# Reading an Antibody Interface on a Spo0A Homolog, One Substitution at a Time

The binder covers a patch of its target where helices meet loops. Greasy side chains sit at the centre, with acidic and basic ones around them. The target is the stage 0 sporulation protein A homolog from *Heliorestis*, a relative of the regulator that controls entry into sporulation in *Bacillus*. The binder is an antibody Fv with a heavy chain (HC) and a light chain (LC). Every structure and every outcome described here was computed, not measured in a laboratory.

Target sequence: MTSAERKENKQAILLAEDSSVQQLVIVRQLKKLGYTNLTTVSNGQEAMAMVKAYEYALILMDCEMPILDGFEATLLIRDYEFKLGRHTPIIAVSGHSFDNNAQRYLEKGMDDCLIKPIKIEELKILLEKYLS

Starting Fv sequence: VH: EVQLQESGPSLVKPSQTLSLTCSVTGDSVSSSGWSWIRKFPGNKLEYMGYISYSGRTYYHPSLKSRISITRDTSKNQYYLQLNSVTTEDTATYYCARGGLEYWGQGTSVTVSS VL: DIVLTQSPATLSVTPGDSVSLSCRASQSVGILLHWYQQKSHESPRLLIKYADELVSGIPSRFSGSGSGTDFTLSINSVETEDFGMYFCQQAKGKSATFGGGTKLEIK

The predicted pose of the binder on its target:
């Protein structure tokens, strides 16, 4: 962003994260980067419900959540979106380094991965990569 | 096809520990998350808890002091332990995959002296 | 905690009747509401997910509707195999919650 103006980015981002503390941290980082159209959910079933109701530009998907985890939710989202000819960028968010294995998240249908704690600069680069 | 089967005692004495096993076929215990649910007399269903693909657990607050969910990935099984049972723990116990689309057949447990 | 209230508790009908079962949430769950059937001596069977999506293999006489706090499961022309318990379920947050159930029985 230039020093003359911070552009508000209205592209819709869905954040699925079961920890309220982690939700707050990531939401603050996203707002600091100019993303203001944010929806938060706390498990994979909620994430799937939101994807059925709205087309997001990108999803930040925590891998480990109760009820339905981020990997299972991604499989369901991919199945749903295939019928629509859609592929929403889904970024794995993980507290475990083993989830950062490209084979693991790619085989589940995710596009990329961030390891917690998320550094704001890494988040910025990744969002710029997947959002035009 | 994913199949789940509960096993364990049908009768447990008050103050003892209820221990149940869920045997899973058609999926790996380490590839998904797994739940325990119980149905009381009178048809009330209670979600008890969950174990994630990495072994992290989530428990219903009312049970948190008494419940333990564990797994053995080499046997493709996961387990329920419920400590200090009373007659109010009499129920049919179900294992289920995390999305609750696949359920076991259920096992009836009576807590009685 | 979100409380799901199902009504009626019991519904007595003749095969061929059309019926509606109600589920009311104490606060909005959006479309995150699922319906299960449980027949005697069987485990719960998922019928409808996300308020209105019919699960593959479930007869088309079943349908769901609603959003927010008020939800309905409809059975058009009840068949003899439809008798049993019906539960609604939501999973907002870290836990799942079930309604108290409606018993569908033969008149």
């Amino acid at each position: 962003m230039t020093s003359a103006e911070r552009k508000e980015n209205k592209q819709a981002i869905l954040l699925a994260e079961d920890s309220s503390v982690q939700q707050l941290v990531i939401v603050r980082q996203l707002k600091k980067l100019g993303y203001t159209n944010l929806t938060t959910v706390s498990n994979g079933q909620e994430a799937m419900a939101m994807v059925k109701a709205y087309e997001y530009a990108l999803i930040l998907m925590d891998c480990e959540m109760p009820i339905l985890d981020g990997f299972e939710a991604t499989l369901l989202i991919r199945d749903y979106e295939f019928k629509l000819g859609r592929h929403t960028p889904i970024i794995a968010v993980s507290g475990h380094s083993f989830d950062n294995n490209a084979q693991r998240y790619l085989e589940k249908g995710m596009d990329d991965c961030l390891i917690k704690p998320i550094k704001i600069e890494e988040l910025k680069i990744l969002l710029e990569k997947y959002l035009s | 096809e994913v199949q789940l089967q509960e096993s364990g005692p049908s009768l447990v004495k008050p103050s003892q520990t209820l221990s149940l096993t869920c045997s899973v076929t058609g999926d790996s215990v380490s590839s998904s998350g797994w739940s325990w649910i119980r149905k009381f007399p009178g048809n009330k269903l209670e979600y008890m808890g969950y174990i994630s693909y990495s072994g992290r657990t989530y428990y219903h607050p009312s049970l948190k002091s008494r419940i333990s969910i564990t797994r053995d990935t080499s046997k493709n099984q996961y387990y329920l332990q419920l400590n200090s049972v009373t007659t109010e723990d009499t129920a049919t116990y179900y294992c289920a995959r995390g999305g609750l689309e696949y359920w076991g057949q259920g096992t009836s447990v009576t807590v009685s002296s | 905690d979100i409380v799901l209230t199902q009504s009626p508790a019991t519904l007595s009908v003749t095969p061929g009747d059309s019926v509606s079962l109600s589920c009311r949430a104490s606060q909005s769950v959006g479309i995150l509401l699922h319906w299960y059937q449980q027949k005697s001596h069987e485990s719960p069977r998922l019928l409808i997910k996300y308020a209105d999506e019919l699960v593959s293999g479930i007869p088309s006489r079943f349908s769901g509707s609603g959003s927010g706090t008020d939800f309905t499961l409809s059975i058009n022309s009840v068949e003899t195999e439809d008798f049993g318990m019906y539960f609604c379920q939501q999973a907002k947050g870290k836990s799942a919650t079930f309604g108290g159930g409606t018993k569908l029985e033969i008149k």

Residues are numbered sequentially along each chain, so the antibody numbers follow no standard scheme.

In the starting model, HC Y50, Y53 and Y58, all in CDR-H2, lay over target loop residues C63 to D69, and Y53 also reached F71 and R104. HC S52 and S54 hydrogen-bonded to target E64, while HC R56 formed a salt bridge with target D18. The light chain covered the helical side: LC I31 and Y50 packed around target A49 and K52, LC L32 packed on Q45 and E46, and LC E53 paired with K52. Each step below changed one or two binder residues in the reference, meaning the best design so far.

## HC G98T + LC E53K

HC G98T + LC E53K was predicted to bind far worse than the reference, so the starting design stayed in place. HC G98, in CDR-H3, had only grazed target I67 and L68. LC E53, in CDR-L2, had formed a salt bridge with target K52. Neither new side chain could be placed reliably in the model. Lysine at LC 53 would put a positive charge where a negative one had paired with K52, a likely handicap, but the two substitutions were not separated.

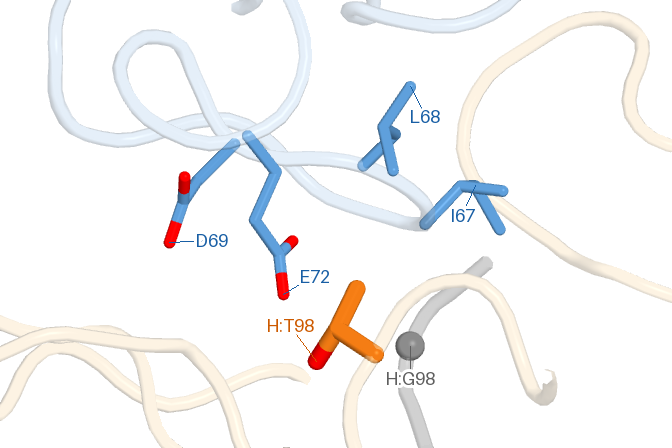
HC G98T is shown near target I67, L68, D69 and E72, with the old side chain in gray, the new one in orange and the target's residues in blue. These views use one predicted model apiece and draw its polar contacts as dashes; some don't hold up in repeat predictions, and the text doesn't count them.

## LC Y50L

LC Y50L, tested alone, made the modelled interaction far weaker, and the reference was kept. Y50, in CDR-L2, had packed on target M48, A49 and K52. The leucine had no dependable modelled position, so its contacts cannot be compared directly. Leucine is smaller and lacks the aromatic ring, so lost packing surface is a reasonable inference.

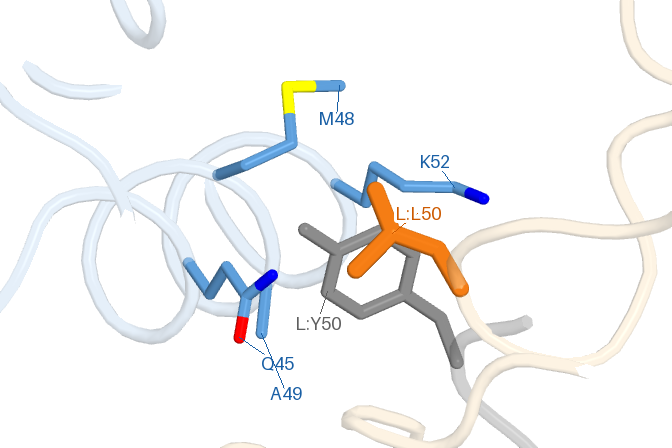
LC Y50L is shown with target Q45, M48, A49 and K52.

## LC S95T

LC S95T was predicted to bind better than the reference and was carried forward. The residue sits in CDR-L3, where both the serine and the threonine made only marginal contact with target I67. Threonine adds one methyl group, which may suit a greasy neighbour, but the listed contacts did not change and do not explain the gain.

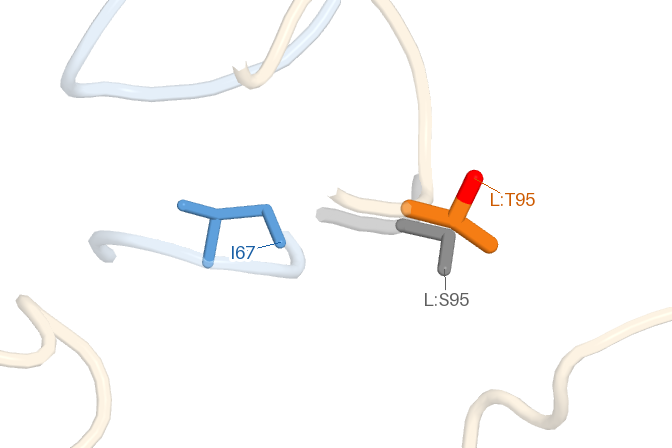
LC S95T is shown beside target I67.

## HC S31D + HC E101F

With HC S31D + HC E101F, the modelled interaction became far stronger, and the pair joined the reference. In CDR-H1, S31 had made no lasting contact with the target. D31 formed a salt bridge with target R104, and its backbone hydrogen-bonded to the same residue. In CDR-H3, E101 had also been idle, and F101 made only slight contact with target Q45. Some contacts with target D18, from HC Y58 and LC K94, disappeared. The new pairing of opposite charges at R104 probably helped, though the share owed to F101 is unknown.

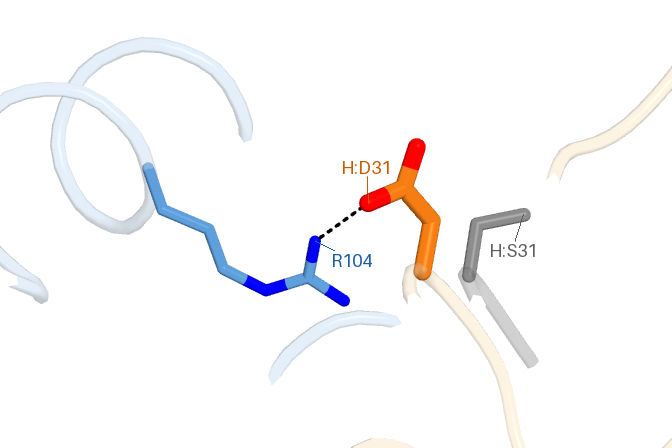
HC S31D is shown facing target R104.

## HC S32R + LC I31L

HC S32R + LC I31L was predicted to bind better, and both substitutions entered the reference. HC S32, in CDR-H1, had lightly touched target D69, E72 and R104. R32 packed on E72 and formed a salt bridge with it, although it also lay near the like-charged K108. In CDR-L1, I31 had packed on target A49 and K52, whereas L31 packed on K52 and A53. HC Y58 lost its hydrogen bond to D18. The salt bridge to E72 is the clearest candidate for the gain, but the leucine may have contributed.

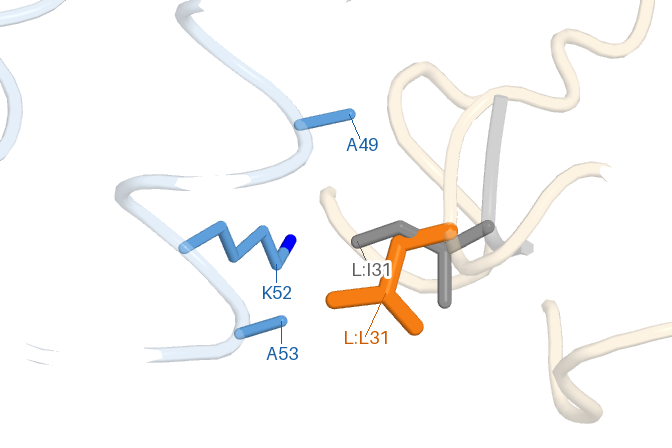
LC I31L is shown with target A49, K52 and A53.

## HC Y50W + HC Y53R

HC Y50W + HC Y53R was predicted to bind worse, so the reference did not change. W50 packed on target M65 and P66, where Y50 had packed on P66 and I67. Y53 had packed on C63, E64, D69 and F71. R53 kept only the packing on F71, and although it gained a salt bridge with D69, it sat near the positive R104 and K108. Nearby, HC S52 and R56 lost their packing on E64. Repulsion from those two basic residues may have offset the new salt bridge.

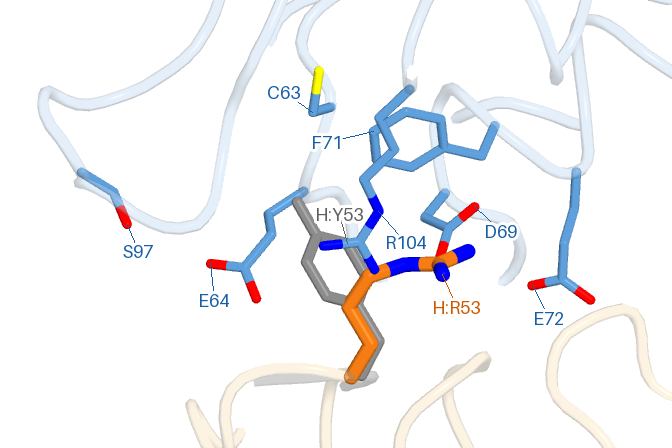
HC Y53R is shown among target C63, E64, D69, F71, E72, S97 and R104.

## HC Y53F + HC L100W

HC Y53F + HC L100W weakened the modelled interaction, and the reference was retained. F53 held all the packing of Y53, added R104, and gained a hydrogen bond from its backbone to target D69. L100, in CDR-H3, had made no lasting target contact, and neither did W100. The contacts therefore do not account for the loss. Phenylalanine lacks tyrosine's polar hydroxyl, which may matter here, but the tryptophan could equally be responsible.

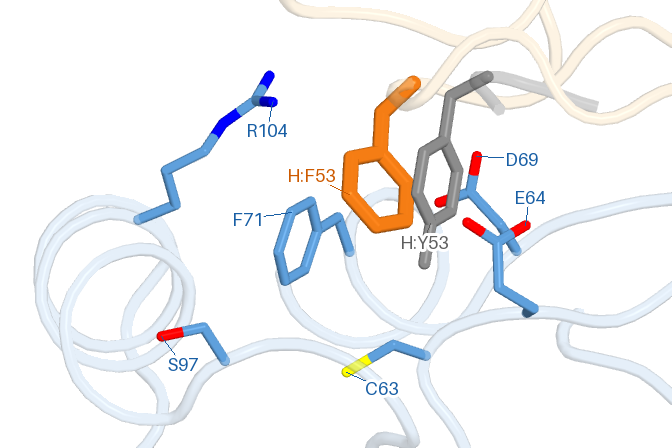
HC Y53F is shown with target C63, E64, D69, F71, S97 and R104.

## LC Y50W + LC D52E

LC Y50W + LC D52E left the predicted binding about level with the reference, which was not replaced. W50 kept the packing on target M48, A49 and K52 and added Q45, but the backbone hydrogen bond from position 50 to K52 was gone. D52 had formed a salt bridge with K52, and E52 made no lasting contact. LC A91 gained packing on I67. The broader aromatic surface may have compensated for the lost polar contacts.

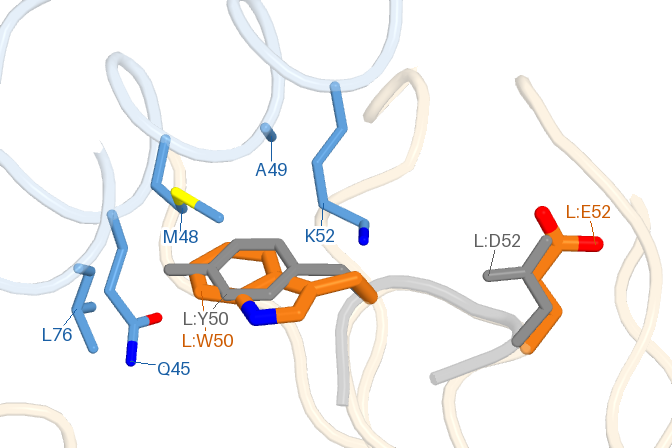
LC Y50W and LC D52E are shown with target Q45, M48, A49, K52 and L76.

## HC Y58M

HC Y58M, a single substitution, was predicted to bind worse, and the reference stood. Y58, in CDR-H2, had packed on target M65 and P66, while M58 packed on P66 alone. Methionine is greasy and flexible but has no aromatic ring, which probably left the loop less well covered.

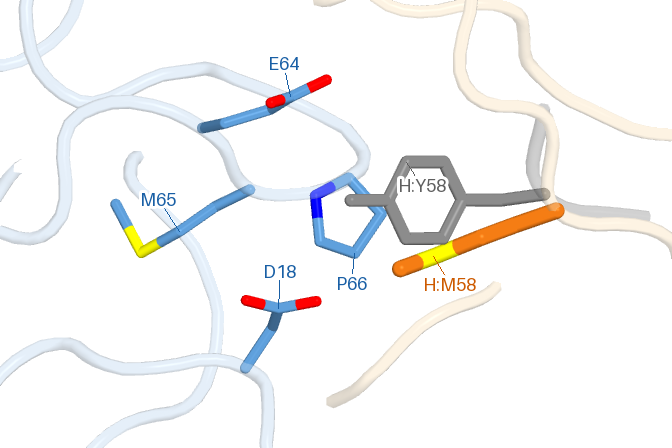
HC Y58M is shown with target D18, E64, M65 and P66.

## HC Y50L + HC R56Y

HC Y50L + HC R56Y made the modelled interaction far weaker, so neither substitution was kept. L50 packed on target I67 but no longer on P66. R56 had formed a salt bridge with D18 and packed on E64, and Y56 kept only the packing. New packing by HC Y53 on R104 and by LC L32 on A49 did not make up the difference. Losing the charge that paired with D18 is a plausible cause, alongside the smaller side chain at position 50.

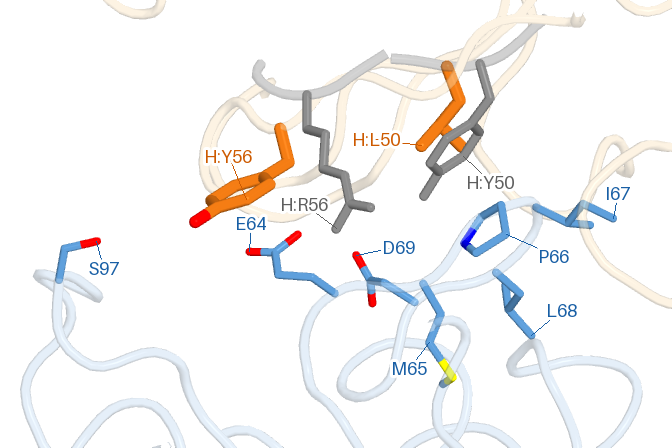
HC Y50L and HC R56Y are shown with target E64, M65, P66, I67, L68, D69 and S97.

## HC Y50G + HC L100I

HC Y50G + HC L100I was predicted to bind far worse, and the reference remained. G50 made no lasting target contact, giving up the packing on P66 and I67. I100 lightly touched Q45, L68, E72 and L76. HC Y53, G99 and F101 each gained a contact, but HC R32 lost both its packing and its salt bridge with E72, and LC L31 lost its packing on K52. Glycine has no side chain to fill the space left by tyrosine, a likely part of the problem.

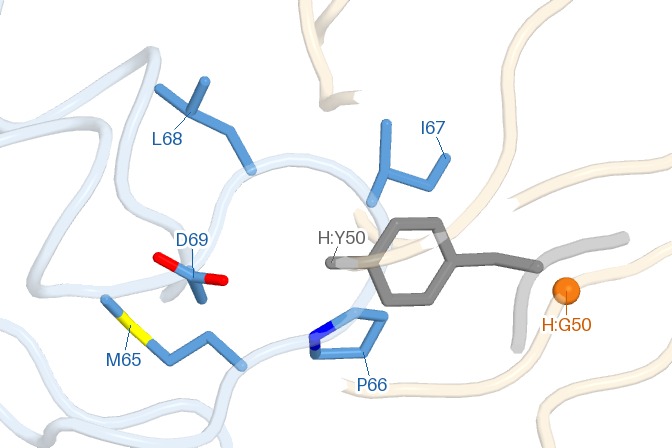
HC Y50G is shown with target M65, P66, I67, L68 and D69.

## HC Y53D + LC L32S

HC Y53D + LC L32S was predicted to bind far worse than the reference, which was kept. Y53 had packed on target C63, E64, D69 and F71, and LC L32 on Q45 and E46. The model gave no trustworthy position for either replacement. Both are smaller and more polar than the originals, so lost packing is a fair inference, with the blame impossible to divide.

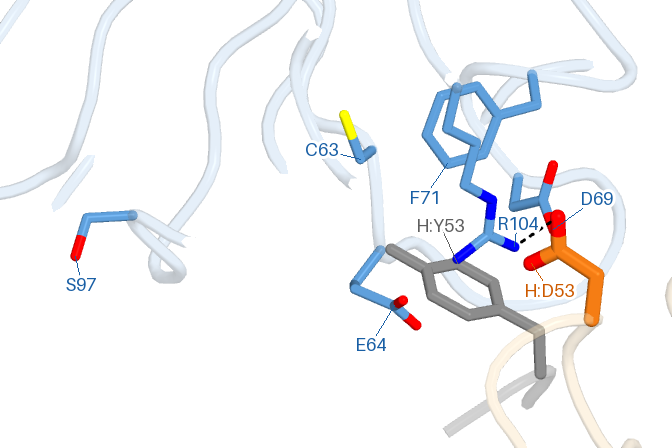
HC Y53D is shown with target C63, E64, D69, F71, S97 and R104.

## LC E53D + LC T95H

LC E53D + LC T95H produced essentially no change in predicted binding, and the reference was left alone. D53 kept the salt bridge with target K52, and H95, like T95, only brushed I67. Keeping the negative charge at position 53 probably preserved that pairing.

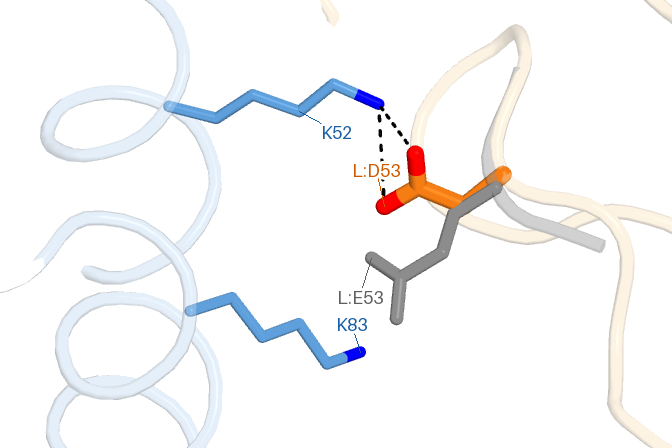
LC E53D is shown with target K52 and K83.

## HC S52Y

HC S52Y, tested alone, was predicted to bind worse, so serine stayed in the reference. S52 had hydrogen-bonded to target E64 and packed on it. Y52 instead hydrogen-bonded to D18 and packed on E64, M65 and P66. HC R56 gained a salt bridge with E64, while HC Y58 lost its packing on P66. The bulky tyrosine may have disturbed its neighbour, which would explain how a longer list of contacts came with a weaker prediction.

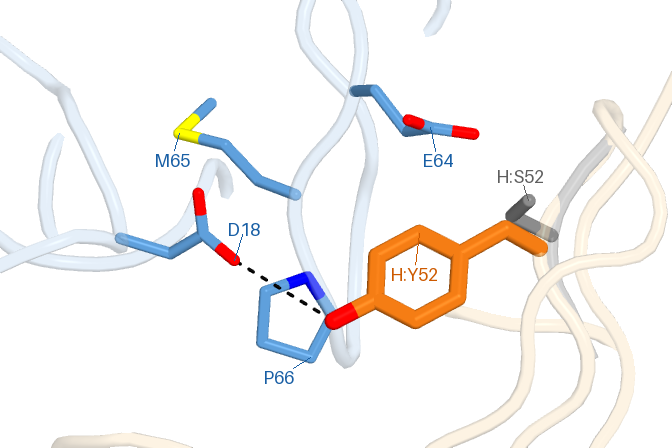
HC S52Y is shown with target D18, E64, M65 and P66.

## HC Y50M

HC Y50M, also alone, weakened the modelled interaction, and Y50 was kept. M50 still packed on target P66 and I67, and HC Y53 gained packing on R104, but HC S52 lost its packing on E64. Since the direct packing survived, the missing aromatic ring or hydroxyl may matter, though the contacts do not settle it.

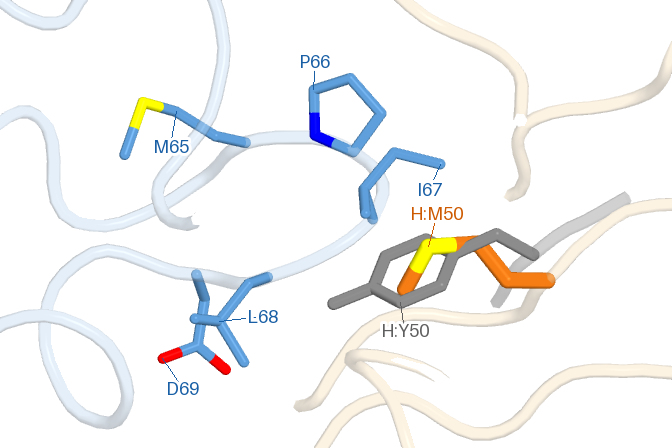
HC Y50M is shown with target M65, P66, I67, L68 and D69.

## The overall best design

The best design was the reference set by HC S32R + LC I31L. It carries HC S31D, S32R and E101F with LC I31L and S95T, and it was predicted to bind far better than the starting design.

Final Fv sequence: VH: EVQLQESGPSLVKPSQTLSLTCSVTGDSVSDRGWSWIRKFPGNKLEYMGYISYSGRTYYHPSLKSRISITRDTSKNQYYLQLNSVTTEDTATYYCARGGLFYWGQGTSVTVSS VL: DIVLTQSPATLSVTPGDSVSLSCRASQSVGLLLHWYQQKSHESPRLLIKYADELVSGIPSRFSGSGSGTDFTLSINSVETEDFGMYFCQQAKGKTATFGGGTKLEIK

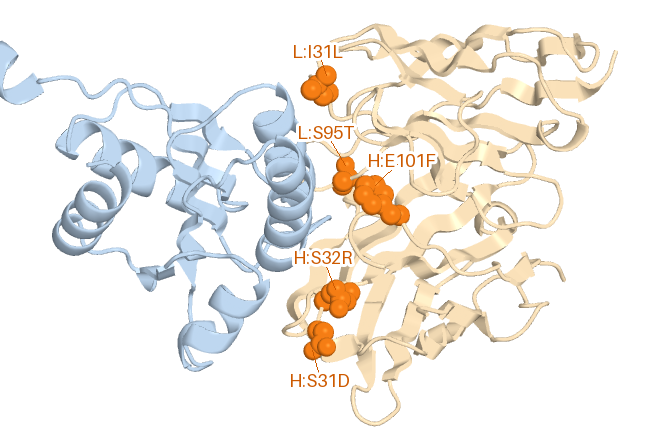
The whole final complex is shown with the target in pale blue, the binder in pale orange, and the side chains that differ from the start as orange spheres.

## What this target wants from a binder

The predictions favor tyrosine at HC 50 and 58, over the target's M65–I67 loop. Methionine alone was worse at either position, and the pairs carrying tryptophan, leucine or glycine at HC 50 also lost ground. Tyrosine is favored at HC 53 too, near F71 and D69, but every alternative there was tested with a partner, so that lesson is less certain. Small, polar serine suits HC 52 beside E64, where added bulk was unfavorable.

Around the rim, charge should complement the target: an acid at HC 31 for R104, and a base at HC 32 for E72 and at HC 56 for D18. These readings rest on paired substitutions and fit the modelled contacts without being proven by them.

On the light chain, position 50 needs a large aromatic side chain against M48, A49 and K52. Leucine alone was far worse, while tryptophan held level alongside a second substitution. An acid at LC 53 suits K52. Greasy residues at LC 31 and 32 fit the helical surface, and threonine at LC 95 is a modest refinement near I67.

The predictions advise against shrinking the central tyrosines, placing a positive charge near K52, or counting new contacts as proof of improvement.